A lone methionine, with a glutamate on one side of it in the sequence and an aspartate on the other, is the most distinctive feature of this site. It offers a binder a greasy, flexible foothold in the middle of a strongly acidic surface. It belongs to a DUF6869 domain-containing protein from Gammaproteobacteria, and the binder set against it was a minibinder of 68 residues. Every structure and every verdict below came from computation; they are forecasts of how good an interface looks, with no experiment behind them.

The target's sequence: MEMEEFNAWVDAYIEVHDSDGANDEHHPCYWAIEKFADMEMDFPDLNWAAMLQIISTTTSDSVIQSLAEGPLEELVELHGVEYIDKIEKEAQSNLNFRLLLRELIETTDKTIWNRILRARSDD

The starting binder: NSELESIVNELIKPVIQLIFEYEEKLEKAKDKGDEEEAEEIEEILIILAEILKALFRIRYIVRQMQRQ

This is the structural model for those sequences.
């Protein structure tokens, strides 16, 4: 994926959620929501990178909540074993990521969920 | 509202489990060199992936409705 396309995806995702367009399939930025869904099975690394760039760009509550209840939850459900080490490492150094993690809904995998709980704590 | 979200989550879990099981079956078919079986399993995985994407979207919509 070209850098210009990646940046456009990030900006469109922020725009669609900041403009209350997430329920409107005809919103001009709706494709950014669909792109996360299309890529999550086979390209989780790109979804991970996009989430990190989004939270570095905005602190909007609407955007953070939407990431937590969509792309991040789905990443954990599909790739949690692969990503739990990355999640722990990122949470140690990135306050915005810890804030994103705090919006994450409990997963059914108790071992992964307990590690997420510890990673998002300010202890 | 929370009942509908719970039902959607209960549908998502077995679909994910089936995807993992068929991915394991695909690996075994490839290891045996059974290209016909591997191709059939790949077709099943495509369908399961589309089902999962639809369920994730339904879960998102249900959550948005609960906030309105």
């Amino acid at each position: 994926m070209e850098m210009e396309e990646f940046n456009a995806w990030v900006d469109a995702y922020i725009e669609v959620h900041d403009s209350d367009g997430a329920n409107d399939e005809h919103h001009p930025c709706y494709w950014a929501i669909e792109k996360f869904a299309d890529m999550e099975m086979d390209f989780p690394d790109l979804n991970w990178a996009a989430m990190l760039q989004i939270i570095s760009t905005t602190t909007s509550d609407s955007v953070i909540q939407s990431l937590a209840e969509g792309p991040l939850e789905e990443l954990v459900e599909l790739h949690g074993v692969e990503y739990i080490d990355k999640i722990e490492k990122e949470a140690q150094s990135n306050l915005n990521f810890r804030l994103l993690l705090r919006e994450l809904i409990e997963t059914t995998d108790k071992t992964i969920w307990n590690r997420i709980l510890r990673a998002r704590s300010d202890d | 509202n929370s009942e509908l979200e719970s039902i959607v989550n209960e549908l998502i879990k077995p679909v994910i489990q089936l995807i993992f099981e068929y991915e394991e079956k695909l690996e075994k078919a490839k290891d045996k060199g059974d290209e016909e079986e591997a191709e059939e399993i790949e077709e099943i995985l495509i369908i399961l992936a589309e089902i999962l994407k639809a369920l994730f979207r339904i879960r998102y919509i249900v959550r948005q409705m609960q906030r309105q």

The methionine is Met41, between Glu40 and Asp42. Around it the target shows more acids (Asp38, Glu69, Glu73, Glu74, Glu77) and a few hydrophobic spots, notably Ala37 and Leu78. In the starting model, the binder met the acids with Lys53, Arg59, Arg63 and Arg67 from its second helix. Ile16, on the first helix, and Leu52, on the second, both rested on the target's Leu78. Each candidate below was compared with the current lead, which at first was this starting design.

The first candidate carried one substitution, F56Y. Its affinity probably sank far below the current lead's, so the lead stayed put. Phe56, on the binder's second helix, had lain against the target's Glu40 and Glu74. With tyrosine there, the model no longer settled on a trustworthy placement, so there are no new contacts to read. One possible reason is that the added hydroxyl put a polar group on a side chain that had been packing through its ring.

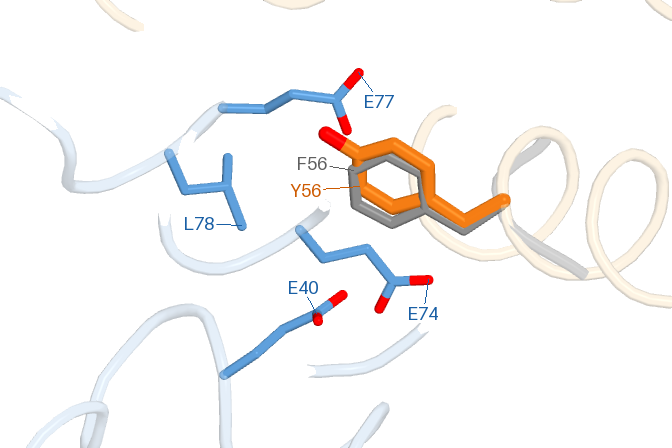
F56Y, modelled on the earlier design's pose, with the old side chain in gray, the new one in orange and the target's Glu40, Glu74, Glu77 and Leu78 in blue. Here and below, any dashes link polar atoms that lie close in one sampled model; the discussion ignores those that don't recur across predictions.

Next came three substitutions together, K53Y, Q64T and R67N, all on the second helix. If I had to sum up the trio in a word, it'd be worse, and by a wide predicted margin; it was not carried forward. In the lead, Lys53 packed on the target's Ala37 and paired with Asp38, Arg67 paired with Glu69, and Gln64 only grazed Asn23. The new pose was too uncertain to interpret. Two positive charges facing acids had gone, which may have hurt, but the blame can't be divided among the three.

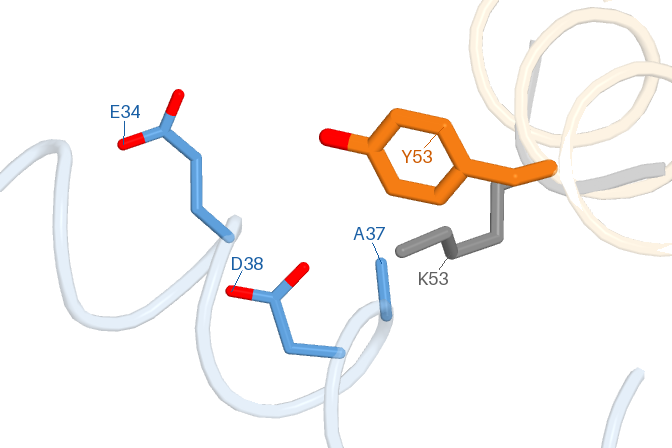
K53Y, modelled on the earlier design's pose, beside the target's Glu34, Ala37 and Asp38.

E23K changed a residue on the binder's first helix. Here's my read on it: probably a gain in affinity, and it became the current lead. Glu23 had made no steady contact with the target. Lys23 packed on Met41, while Tyr60, elsewhere on the binder, picked up a hydrogen bond to the target's Ser66. A likely reason is that a long, positively charged chain suits this acidic neighborhood better than another acid does.

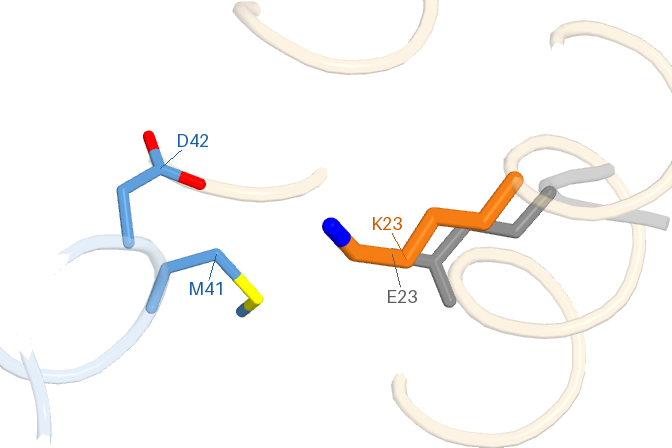
E23K, with the target's Met41 and Asp42.

I16K also fell on the first helix. Binding of the target was predicted to deteriorate badly after it, and the lead was kept. Ile16 had packed on the target's Leu78; Lys16 moved its contact to Glu77. Phe56 gained contacts with Glu77 and Leu78, but Lys13, Ile19 and Lys23 lost theirs. My inference is that a charged side chain was a poor replacement for a greasy one beside Leu78, even with an acid close by.

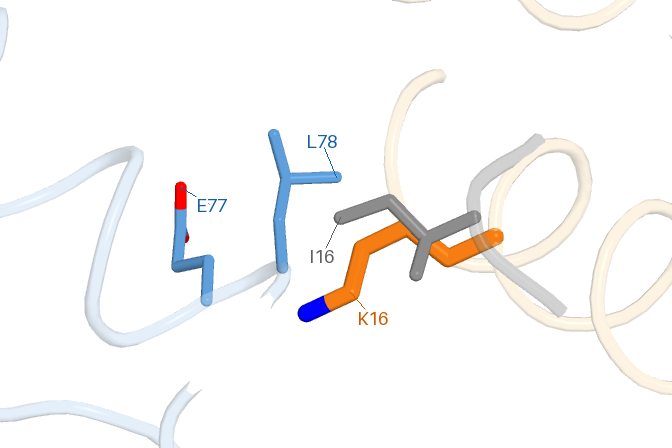
I16K, with the target's Glu77 and Leu78.

Another trio followed: F20V, K23M and R59Y. With the current lead as reference, the binder's predicted affinity decreased sharply, and the lead was unchanged. Phe20 had packed on the target's Leu78, Lys23 on Met41, and Arg59 on Glu73 while pairing with both Glu73 and Glu77. No dependable pose emerged for the variant. It gave up aromatic bulk and two positive charges at once, a plausible handicap, though nothing here separates one substitution from the others.

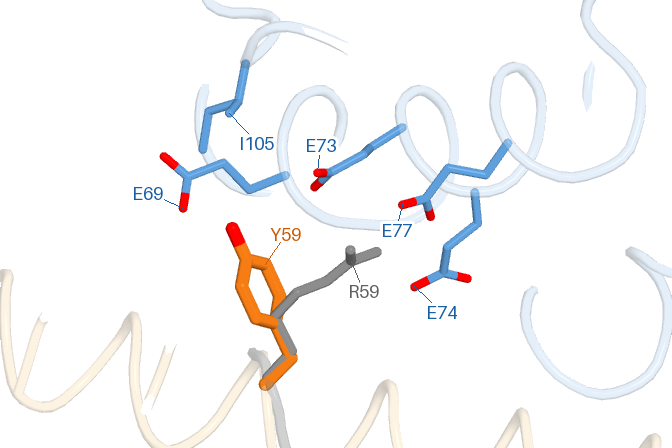
R59Y, modelled on the earlier design's pose, near the target's Glu69, Glu73, Glu74, Glu77 and Ile105.

I19A trimmed a first-helix side chain that had packed on Met41. The candidate's affinity probably stayed level with the current lead's, so the lead was not replaced. Ala19 made no steady contact with the target. Meanwhile Ile16 reached Glu77 and Phe56 reached Leu78, which may have made up for the lost packing.

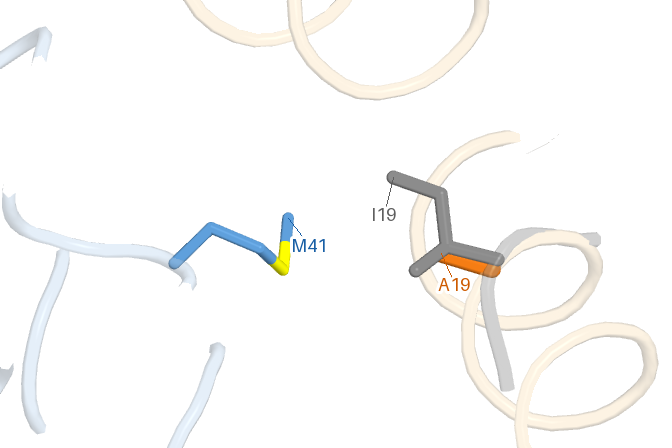
I19A, with the target's Met41.

I16F, F56L and R67Q were then combined. In a word: worse, again by a large predicted margin, and the lead stood. Before the change, Ile16 packed on the target's Leu78, Phe56 on Glu40 and Glu74, and Arg67 paired with Glu69. The variant's placement was too unsure to show what replaced those contacts. Both hydrophobic swaps changed side-chain shape and the third removed a charge, but their separate effects remain unknown.

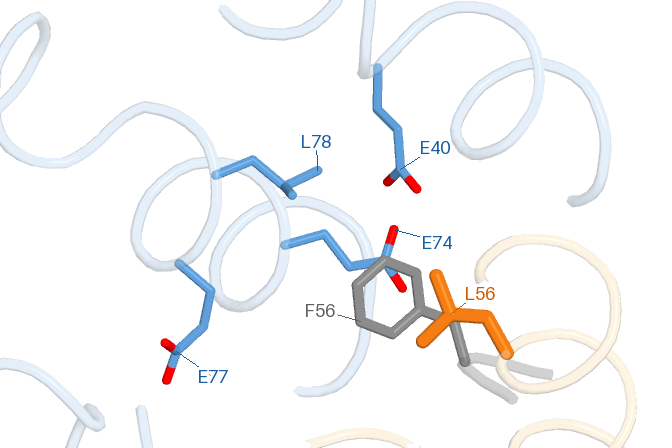
F56L, with the target's Glu40, Glu74, Glu77 and Leu78.

K23H, R57K and Y60F made up the next candidate. My read is probably a large loss in affinity, so nothing was carried forward. His23 no longer held Met41. Lys57 swapped Arg57's hydrogen bond to the target's Tyr30 for a salt bridge with Glu25. Phe60 still packed on Ala22 but, lacking a hydroxyl, lost the hydrogen bond to Ser66. The contacts don't show which of these changes mattered most.

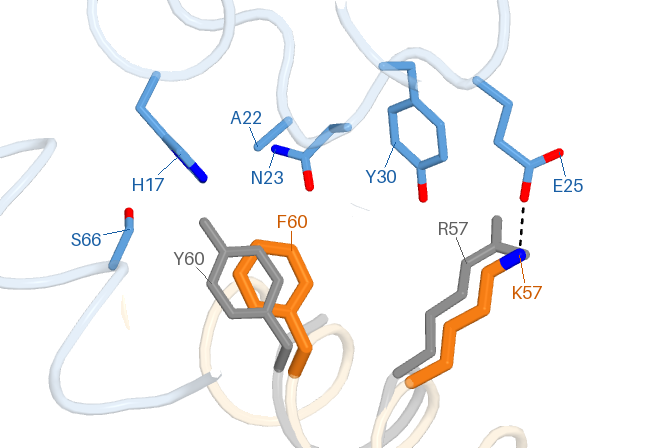
Y60F and R57K, with the target's His17, Ala22, Asn23, Glu25, Tyr30 and Ser66.

E10A, K13E and A49K came as a set. Binding was predicted to improve, and this candidate became the current lead. Position 10 touched nothing steadily before or after. At position 13, packing on the target's Thr108 shrank to a light touch. The clearest new contact was on the second helix, where Lys49 packed on Met41 and formed a salt bridge with Asp42, neither of which Ala49 had done. That opposite-charge pairing may explain the gain, though the set was never split.

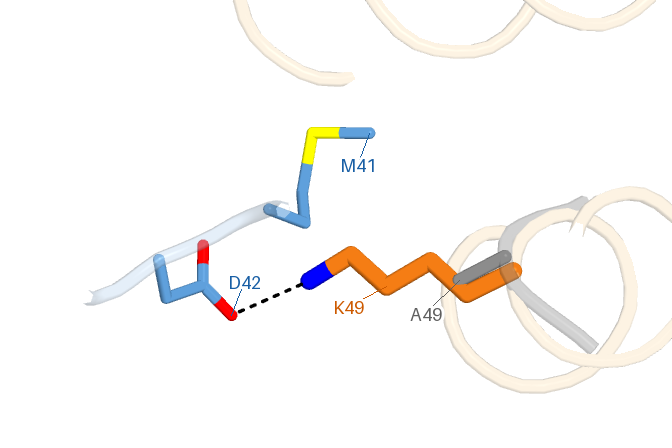
A49K, with the target's Met41 and Asp42.

R63Q touched a second-helix residue that had paired with Glu73 and packed on Ile105. Relative to the current lead, affinity was predicted to decrease, and the lead remained. Gln63 kept the packing on Ile105, added Glu69 and hydrogen-bonded to Glu73. It carries no charge, though, so it could not form the salt bridge, which is the likeliest cost.

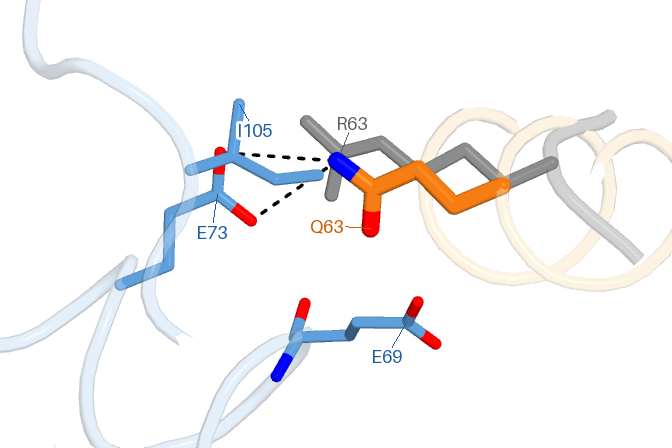
R63Q, with the target's Glu69, Glu73 and Ile105.

F56R and Q64Y were tried together. The pair's affinity probably sank below the current lead's, and the lead was kept. Arg56 formed salt bridges with the target's Glu40, Glu74 and Glu77, which looks attractive on paper. Yet Lys49 lost its pairing with Asp42, Lys53 its packing on Ala37, and Arg57 its hydrogen bond to Tyr30. Those losses may have outweighed the new charge pairs, although Q64Y could also have contributed.

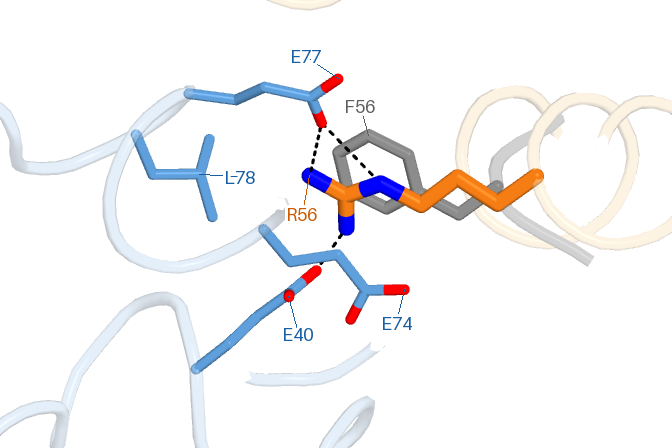
F56R, with the target's Glu40, Glu74, Glu77 and Leu78.

R57L replaced a second-helix arginine that had hydrogen-bonded to the backbone of Ala22 and to Asn23 and Tyr30. In a word, it'd be neutral, as far as the prediction goes, and the lead did not change. Leu57 packed instead on Ile33, Glu34 and Ala37. It seems that hydrophobic contact roughly paid for the lost hydrogen bonds.

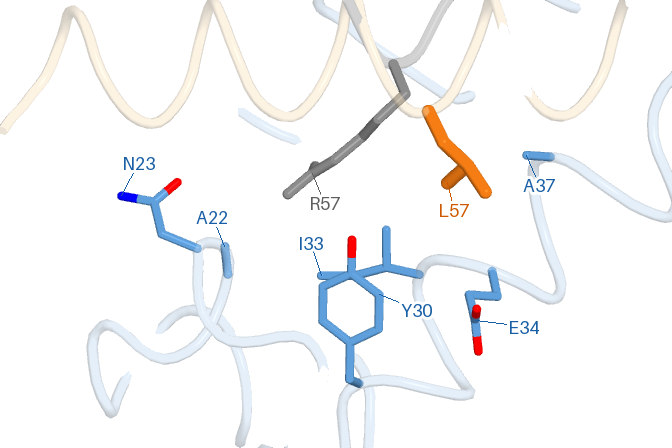
R57L, with the target's Ala22, Asn23, Tyr30, Ile33, Glu34 and Ala37.

E13F returned to the first helix, where Glu13 only brushed Thr108. My read is probably no real difference in affinity, and the lead stayed. Phe13 packed on Thr108 more firmly, and Tyr60 regained contact with Ala22. The added contact apparently counted for little, perhaps because a single threonine offers a large ring only a small surface.

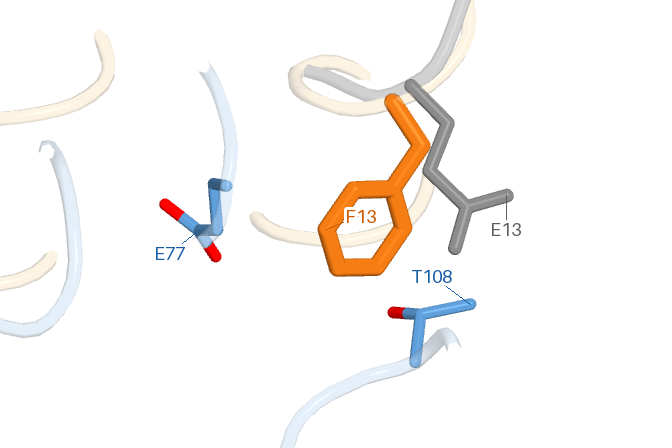
E13F, with the target's Glu77 and Thr108.

L52K and R63K sat together on the second helix. Binding was predicted to deteriorate, so the pair was dropped. Lys52 packed on Met41 and paired with Glu40, where Leu52 had lightly touched Met41 and Leu78. Lys63 kept a salt bridge with Glu73 and gained contacts with Glu69, but no longer packed on Ile105. Charge was preserved at 63 and added at 52, so a shortage of charge pairs doesn't explain the result; lost hydrophobic contact might.

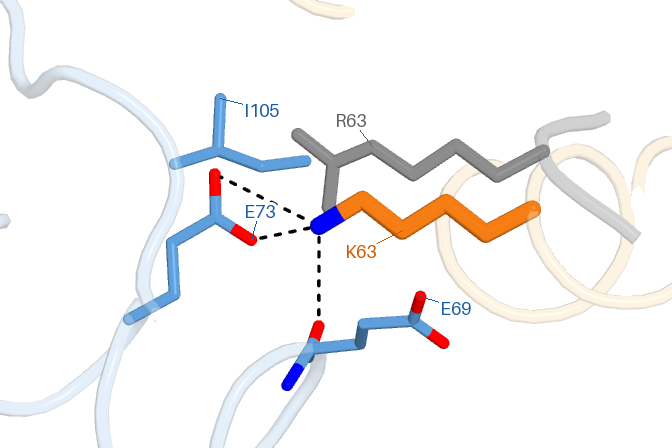
R63K, with the target's Glu69, Glu73 and Ile105.

L52V tested a smaller hydrophobic residue at one of those positions. Against the current lead, predicted affinity decreased, and the lead held. Val52 still grazed Met41 but lost touch with Leu78, and Arg57 lost its hydrogen bond to Tyr30. Ile16 and Phe56 gained contacts in return. The shorter side chain probably filled the space less well.

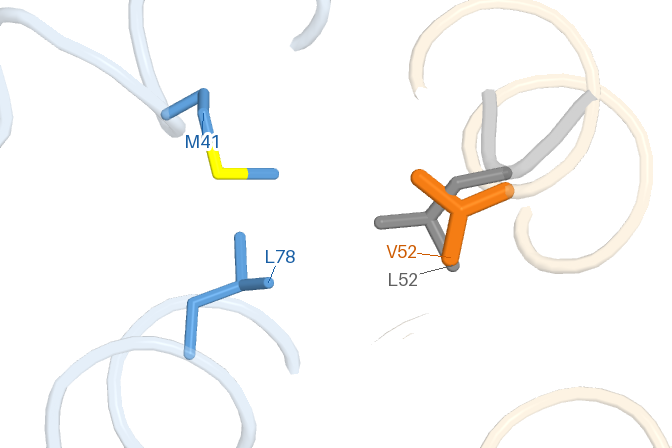
L52V, with the target's Met41 and Leu78.

I19A came back, this time alongside Y60Q. The pair's affinity probably rose above the current lead's, and it took over as lead. Ala19 now packed on Met41, and Phe20 packed on both Met41 and Leu78. Gln60 gave up Tyr60's hydrogen bond to Ser66 for light touches on Glu69, Gly70 and Glu74. Perhaps the smaller residue at 19 let Phe20 sit closer, but the two substitutions weren't separated in this background.

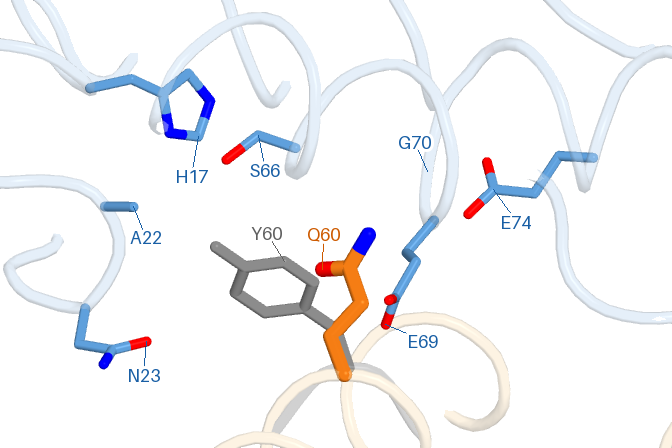
Y60Q, with the target's His17, Ala22, Asn23, Ser66, Glu69, Gly70 and Glu74.

R59N removed a second-helix arginine that packed on Glu73 and paired with Glu73 and Glu77. In a word: worse, by prediction, and the lead was retained. Asn59 made no steady contact, and Arg63 lost its salt bridge with Glu69. Gln60 gained a hydrogen bond to Glu74, but a short, uncharged side chain probably couldn't replace what the arginine had provided.

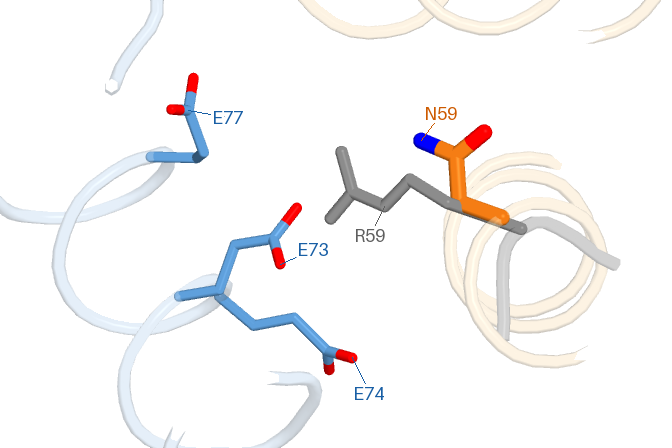
R59N, with the target's Glu73, Glu74 and Glu77.

That left the I19A and Y60Q candidate as the best of the run, predicted to be far better than the starting design. It also carried E23K, E10A, K13E and A49K.

The best design: NSELESIVNALIEPVIQLAFEYKEKLEKAKDKGDEEEAEEIEEILIILKEILKALFRIRQIVRQMQRQ

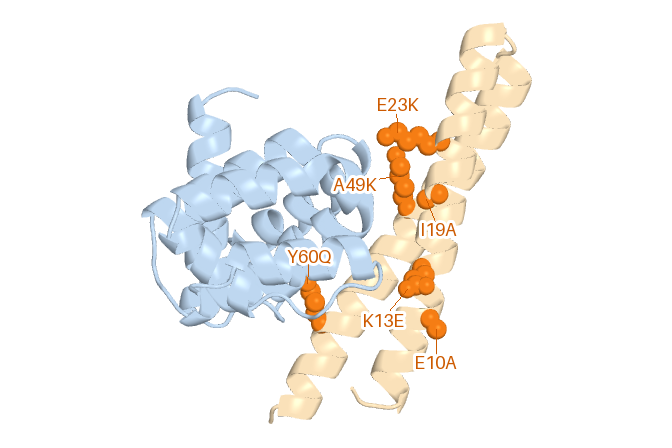
The whole complex, with the target in pale blue, the binder in pale orange and the side chains that differ from the start as orange spheres.

What does this target want from a binder? The predictions favor positive charge facing its acids. Arg59, against Glu73 and Glu77, and Arg63, against Glu69 and Glu73, have the clearest support, since replacing either one alone with an uncharged residue was predicted to hurt. Lys23 and Lys49 both reach Met41 and Asp42, and both arrived in candidates that improved. Lys53 by Asp38 and Arg67 by Glu69 fit the same pattern, but they were only tested in groups.

Charge alone isn't enough. The predictions favor keeping Ile16 against Leu78, the full length of Leu52, and the plain ring of Phe56. Phe20, which in the best design packs on Met41, Leu78 and His79, also looks worth keeping, though it was only tested within a group. Positions 13, 19 and 57 are more forgiving, and position 60 accepted glutamine in a winning pair. What to avoid is a polar or charged residue at 16, a trimmed side chain at 52, or the loss of an arginine at 59 or 63.